The starting design was a 112-residue nanobody (VHH) directed at SsrA-binding protein from the Patescibacteria group. Its modelled interface drew on all three CDRs and part of the framework.

Target sequence: MRIENKRAKFDYEVAETFEAGLILTGGEVKSIKAGQVNLTGARIIEKNGRLFVVGMSVPRYQFATDSEYDPGRIRELLFHKKEVTSILSKKQAHGLTLVALSAYNKGDLIKLEIGLVRGKKKYEKREQMKKRDEELALARRLKK

Starting nanobody: EVQLVESGGGLVQAGGSLRLSCVASGIDLEEDYLAWYRQPPGNERDWVATIFQGQIRYADSVKGRFTVSRDNAKNTLYLQMNSLEPEDTATYYCWDQFDKIWGQGTLVTVSS

In silico complex, binder last:
Amino acid sequence: MRIENKRAKFDYEVAETFEAGLILTGGEVKSIKAGQVNLTGARIIEKNGRLFVVGMSVPRYQFATDSEYDPGRIRELLFHKKEVTSILSKKQAHGLTLVALSAYNKGDLIKLEIGLVRGKKKYEKREQMKKRDEELALARRLKK
Amino acid sequence: EVQLVESGGGLVQAGGSLRLSCVASGIDLEEDYLAWYRQPPGNERDWVATIFQGQIRYADSVKGRFTVSRDNAKNTLYLQMNSLEPEDTATYYCWDQFDKIWGQGTLVTVSS
Repeated sequence: MRIENKRAKFDYEVAETFEAGLILTGGEVKSIKAGQVNLTGARIIEKNGRLFVVGMSVPRYQFATDSEYDPGRIRELLFHKKEVTSILSKKQAHGLTLVALSAYNKGDLIKLEIGLVRGKKKYEKREQMKKRDEELALARRLKK
Repeated sequence: EVQLVESGGGLVQAGGSLRLSCVASGIDLEEDYLAWYRQPPGNERDWVATIFQGQIRYADSVKGRFTVSRDNAKNTLYLQMNSLEPEDTATYYCWDQFDKIWGQGTLVTVSS
């Protein structure tokens, strides 16, 4: 199973990628293995030397307990401290952005591929034009 | 040192309202990932609501009845609970995901 963040791969040029583990509940693992995960709009943030994915939506597994569950909860990425320091140093030095690129299983474990990326200039304009075909205001030369 | 202290719990009749407070120290509430959870007697903690950078999510069981707000000057997170029902009876906890810190909880009892 592999779920791509298609929007991110469309918007960005990838400079470097990293594989992260995630701290997940058993229900979350089951949902993700069934392909029930949405990475659209997911981003990576840093707090106190730790990296987290925000906006990764994992629906409640159908056969889980009845307790309430936040499908959009943040999830810590498992990295060694030196790895986090290295990633953040590269991000800052090159003005890059950290994004979530894909989620996949590796044996029984769930992994998240994250990337140091930069925005696409020419492709972004062409892709914006195509997406604006269906938008009245933007595709019809709306102003901002 | 990060601390979260809840208050405002008590006994209320069904249909009533309460406002819970979570006073934080050692963190900036505006920049943290904060949530309300509740633990009904004899049960596990249930998610109630989350606030992060102006985005708020609610559990389906409380939508339209509960409202989260924040007073940054007092570094305080609020949970306004309206139209309370007996199944809302629980110990309510404030939670900070980044520091993995729970408050001590405040008990809300809703009588029928």

Numbering is sequential along each chain and follows no antibody scheme. All structures and outcomes were computed, so each verdict reflects a predicted interface and no measurement of binding.

The nanobody covered target strand residues R43, I45, K47, R50, F52 and V54, and the loop from E68 to I74. In CDR1, D32 formed a salt bridge with target K47, and Y33 rested on target I74. Binder D46, W47, A59 and S61 gathered around target E68. In CDR2, T50 and R57 engaged target D70, Q53 hydrogen-bonded to target R43, and binder F52 lay against target I45 and V54. In CDR3, Q97 and F98 also met target I74. All substitutions below are in the binder.

## Mutant 1

With D28->N + F98->I, the modelled interface improved over the starting design. In CDR3, F98 had packed against target I45, K47, F52 and I74. I98 gave up I45 but kept the others, along with the backbone hydrogen bond to target R50, so a branched aliphatic side chain appeared sufficient for this largely nonpolar patch. CDR1 residue 28 made no stable contact in either form. The contacts did not explain the gain, and both substitutions passed into the running best.

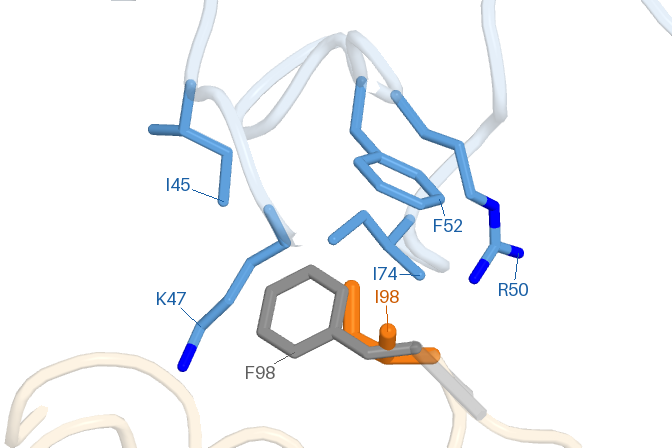
F98->I is shown with target I45, K47, R50, F52 and I74, with the old side chain gray, the new one orange and target residues blue. Each close-up shows one of several predicted models, with close polar atoms joined by dashes; some don't hold up in repeat predictions, and the text doesn't count them.

## Mutant 2

G54->D + R57->N scored far below the running best. R57 in CDR2 had formed a salt bridge with target D70 and both packed on target G72 and hydrogen-bonded to its backbone. The shorter, neutral N57 kept none of this, while binder residue 54 had no lasting contact before or after. Losing the arginine was the likelier cause, although replacing glycine may also have constrained CDR2.

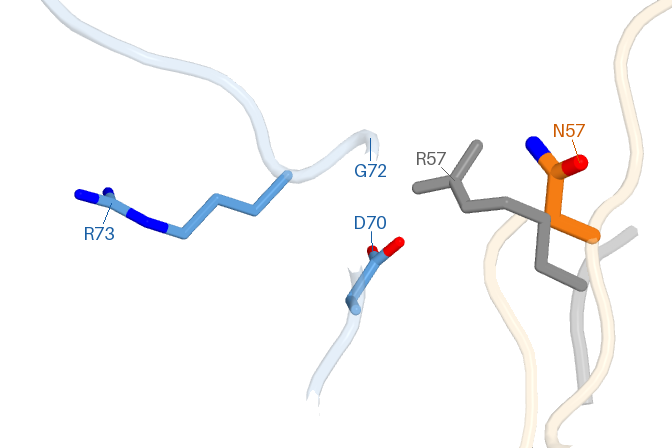
R57->N is shown near target D70, G72 and R73.

## Mutant 3

T50->W + I98->N was predicted to be severely damaging. No reliable pose emerged, so new contacts could not be assigned. Tryptophan may have been too bulky where T50 of CDR2 had hydrogen-bonded to target D70, and asparagine put a polar amide where I98 had met target F52 and I74. Either could have been responsible.

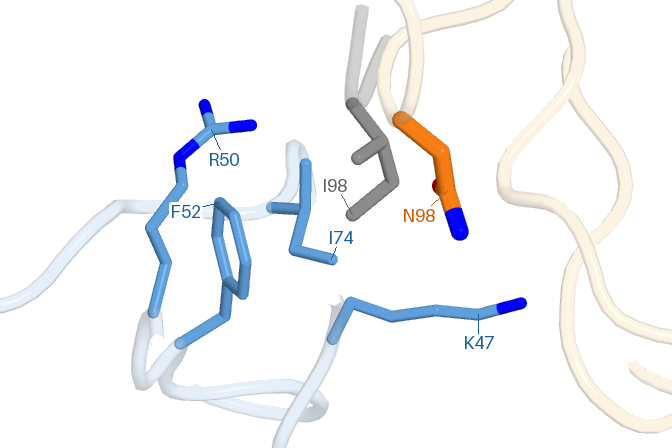
I98->N, laid onto the earlier design's pose, is shown with target K47, R50, F52 and I74.

## Mutant 4

E31->Q + Q97->S scored about level with the running best and was not retained. E31 in CDR1 had made a salt bridge with target K47, which Q31 only grazed. Q97 in CDR3 had packed on target I74 and hydrogen-bonded to its backbone, whereas the shorter S97 hardly reached it. These interactions apparently contributed little in this background.

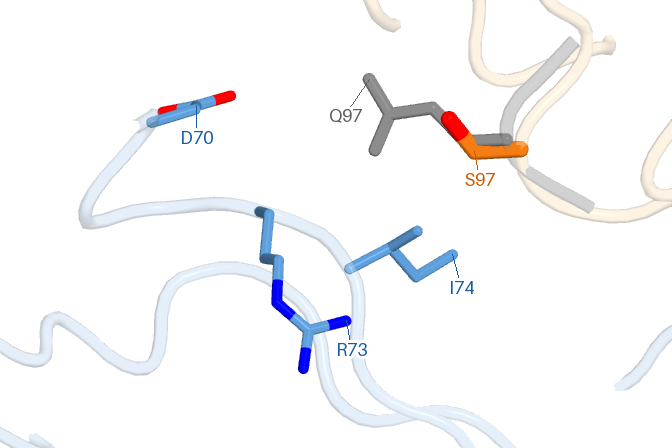
Q97->S is shown beside target D70, R73 and I74.

## Mutant 5

For F52->M + R57->E, predicted affinity decreased sharply, and the nanobody could not be placed with confidence. Binder F52 had rested on target V54, a role that methionine might plausibly fill. Glutamate, however, reversed the charge of the residue paired with target D70, making repulsion a reasonable inference.

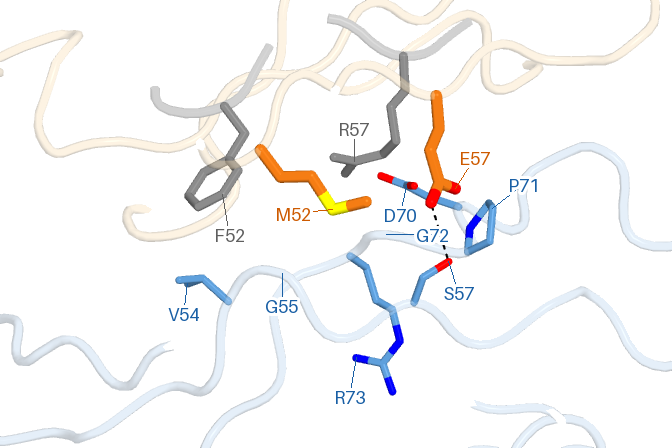
R57->E and F52->M are shown with target residues including V54, D70 and G72.

## Mutant 6

T50->Q + F52->L underperformed in silico by a wide margin. Q50 still hydrogen-bonded to target D70, and L52 still packed on target V54, so the contacts offered no clear explanation. The longer glutamine may have fitted less well than the compact threonine while reaching the same partner.

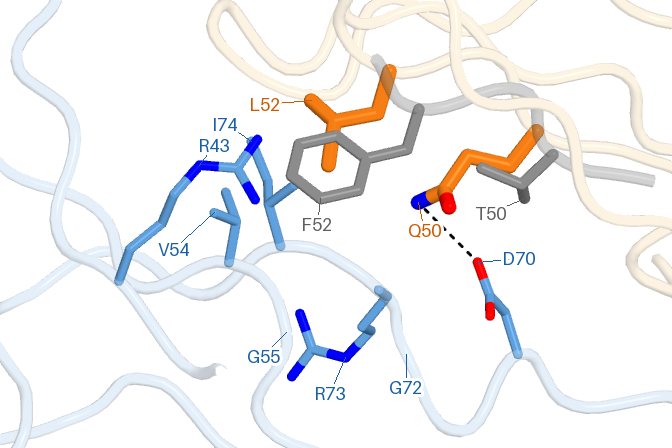
F52->L and T50->Q are shown with target residues including R43, V54 and D70.

## Mutant 7

With R57->Y + D99->E, the modelled interface deteriorated markedly. In CDR3, E99 gained a hydrogen bond to target N48, where D99 had only brushed target R50. Y57, though large and capable of hydrogen bonding, retained none of the arginine's contacts with target D70 and G72. Size alone thus seemed no replacement for a positively charged guanidinium group.

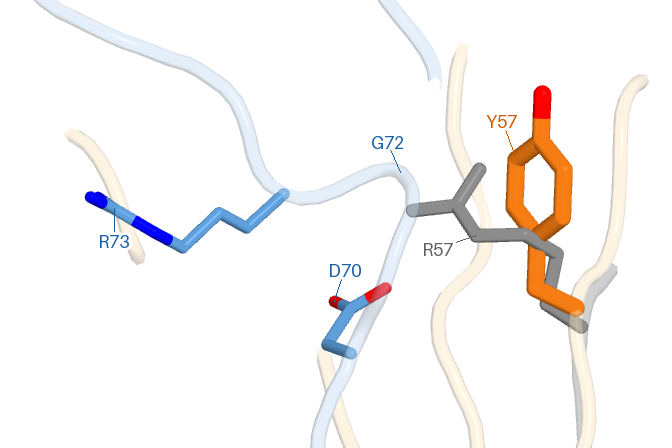
R57->Y is shown near target D70, G72 and R73.

## Mutant 8

T50->V + Q53->K scored far below the running best and yielded no dependable pose. Valine resembles threonine in shape but lacks the hydroxyl that can bond to target D70. In CDR2, lysine brought a positive charge to the position that had hydrogen-bonded to target R43, itself positive. Both changes were plausible liabilities, and their effects could not be separated.

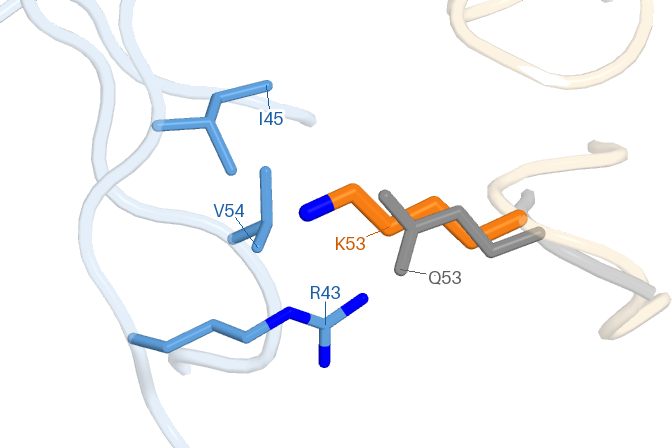
Q53->K, laid onto the earlier design's pose, is shown with target R43, I45 and V54.

## Mutant 9

D32->W + I56->T was predicted to be advantageous. In the running best, D32 of CDR1 no longer held its original salt bridge or any other steady contact. W32 packed against target K47, and the neighbouring binder E31 gained a backbone hydrogen bond to the same lysine. An indole can lie along a lysine's aliphatic stem, which may account for the gain. CDR2 residue 56 had no persistent contact either way, though an indirect contribution was not excluded. Both substitutions were carried forward.

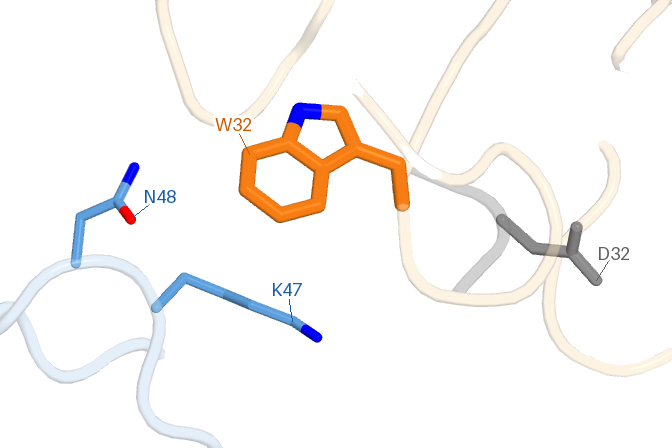
D32->W is shown with target K47 and N48, with the old binder laid onto the new pose.

## Mutant 10

Y33->F + F52->Y was predicted to be tolerated, with no clear gain, and the running best was unchanged. F33 in CDR1 covered target I45, V54 and I74 just as Y33 had, and Y52 preserved the packing on target V54. The ring at binder position 33 therefore seemed to matter more than its hydroxyl, as expected against aliphatic side chains.

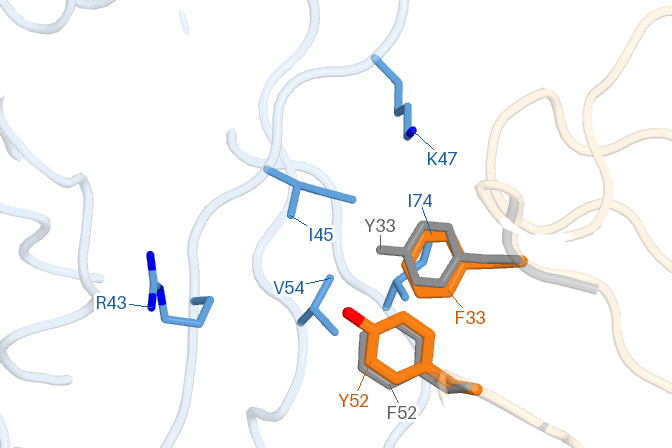
Y33->F and F52->Y are shown with target R43, I45, K47, V54 and I74.

## Mutant 11

Predicted affinity for T50->H + A59->N decreased steeply, and no trustworthy pose was obtained. T50 had bonded to target D70, and A59 in CDR2 had sat against target E68. Both replacements were larger and may have crowded this target loop, but that could not be checked without a pose.

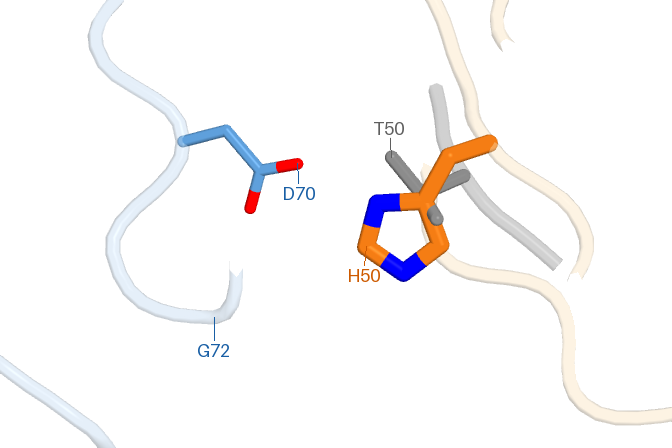
T50->H is shown near target D70 and G72.

## Mutant 12

Y33->M + R57->H greatly underperformed in silico. M33 kept target I74 but lost I45 and V54, and H57 failed to hold target D70 or G72. The pose shifted, breaking the backbone hydrogen bonds from binder E31, W47 and I98 to target K47, E68 and R50, respectively. Binder W47 gained a hydrogen bond to target D70 and I98 reached target I45, evidently without compensating. Because every earlier mutant lacking R57 had also fared badly, the cost of methionine itself remained uncertain.

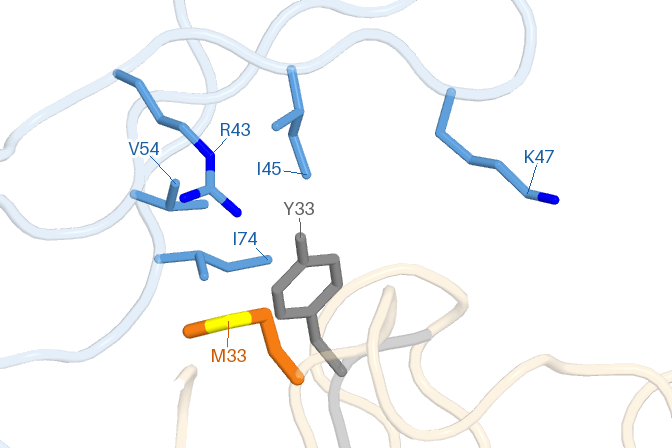
Y33->M is shown with target R43, I45, K47, V54 and I74.

## Mutant 13

E30->A + F52->D outperformed the running best in silico. CDR1 residue 30 made no steady contact in either form. D52 gave up the phenylalanine's packing on target V54 and only skimmed target G72, while binder Q53 lost its hydrogen bond to target R43. The contacts did not account for the improvement, but they suggested that a ring at binder position 52 was dispensable. This mutant became the running best.

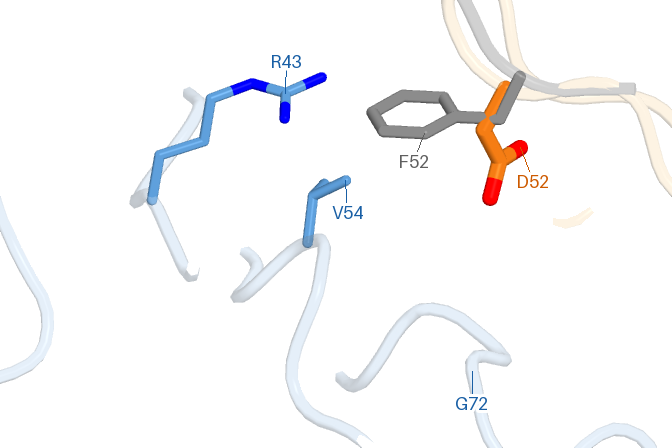
F52->D is shown near target R43, V54 and G72.

## Mutant 14

T50->K + A59->K was predicted to be strongly damaging. K50 made a salt bridge with target D70, and K59 exchanged the alanine's packing on target E68 for a hydrogen bond to the backbone of target S67. However, framework W47 lost its backbone pairing with target E68 and its packing on E68 and Y69. The long lysines may have displaced the framework from the loop, outweighing the favorable charge pairing.

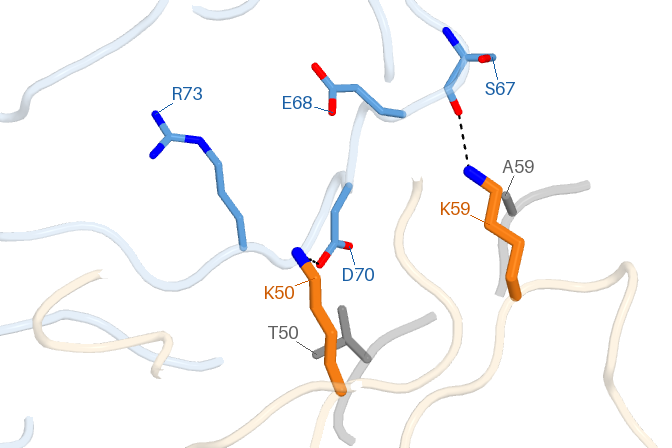
T50->K and A59->K are shown with target S67, E68, D70 and R73.

## Mutant 15

With Y33->F + T50->P, the modelled interface deteriorated substantially. F33 preserved the tyrosine's packing, but P50 could not hydrogen-bond to target D70 and scarcely touched it. Binder W47 lost its backbone bond to target E68, and A59 and S61 also let go of that residue. Binder D52 and Q53 gained polar contacts with target R43, to no net benefit. Since F33 had been tolerated in mutant 10, proline was the probable cause.

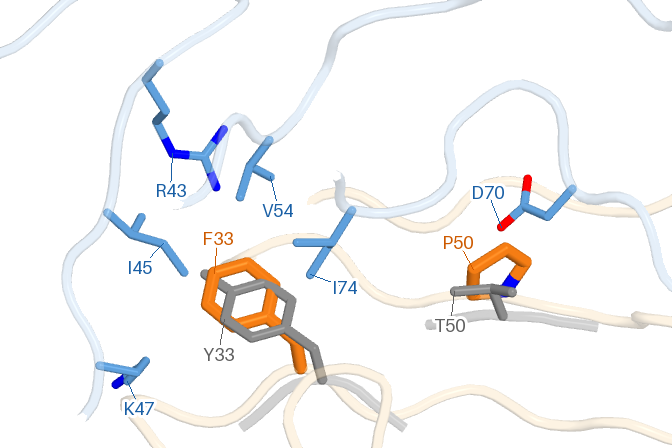
Y33->F and T50->P are shown with target R43, I45, K47, V54, D70 and I74.

## Mutant 16

Q97->M + D99->Q scored below the running best. M97 still packed on target I74 but could not hydrogen-bond to its backbone. D99 had by now formed a salt bridge with target R50, whereas Q99 merely grazed target N48. Binder W32 lost its packing on target K47, and W47 its backbone bond to target E68. Binder E31 traded its backbone bond to K47 for a salt bridge, and Q53 regained target R43. Since mutant 4 had tolerated losing the Q97 hydrogen bond, the lost charge at position 99 or the wider rearrangement seemed the likelier cause.

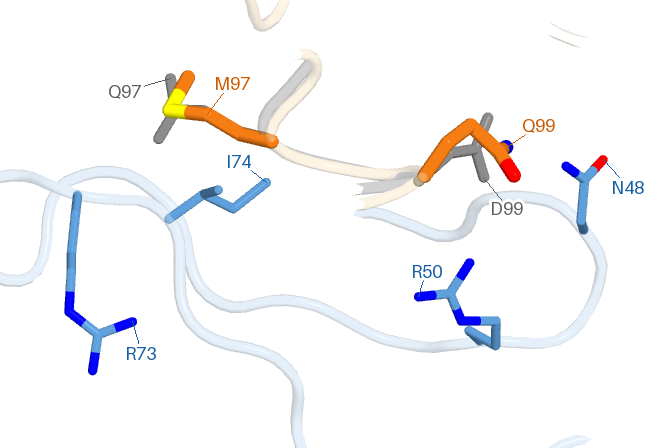
Q97->M and D99->Q are shown with target N48, R50, R73 and I74.

## Final design and target preferences

The best design overall was mutant 13, carrying D28->N + E30->A + D32->W + F52->D + I56->T + F98->I. It scored far above the starting design, and its interface was predicted with confidence.

Final nanobody: EVQLVESGGGLVQAGGSLRLSCVASGINLAEWYLAWYRQPPGNERDWVATIDQGQTRYADSVKGRFTVSRDNAKNTLYLQMNSLEPEDTATYYCWDQIDKIWGQGTLVTVSS

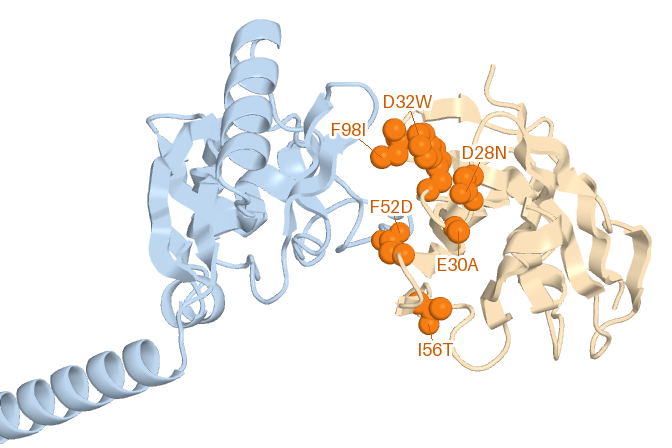
The final complex is shown with the target pale blue, the binder pale orange and side chains that differ from the start as orange spheres.

The predictions favored a close fit to the target's E68 to I74 loop. Binder R57 paired with target D70 and G72, and the small hydroxyl side chain of T50 also bonded to D70. Every mutant altering either position scored far lower, although each carried a second substitution. Framework W47 paired with the backbone of target E68, supported by D46, S61 and a small A59.

On the strands, the models favored an aromatic ring at binder position 33 over target I45 and V54 and the adjoining I74, and a hydrophobic residue such as I98 against target K47, F52 and I74. W32 on target K47 and an acidic D99 beside target R50 completed the preferred arrangement, while binder positions 31, 52 and 97 appeared more permissive. The predictions argued against replacing R57 or T50, enlarging A59, or adding polar contacts at the expense of the framework's hold on target E68.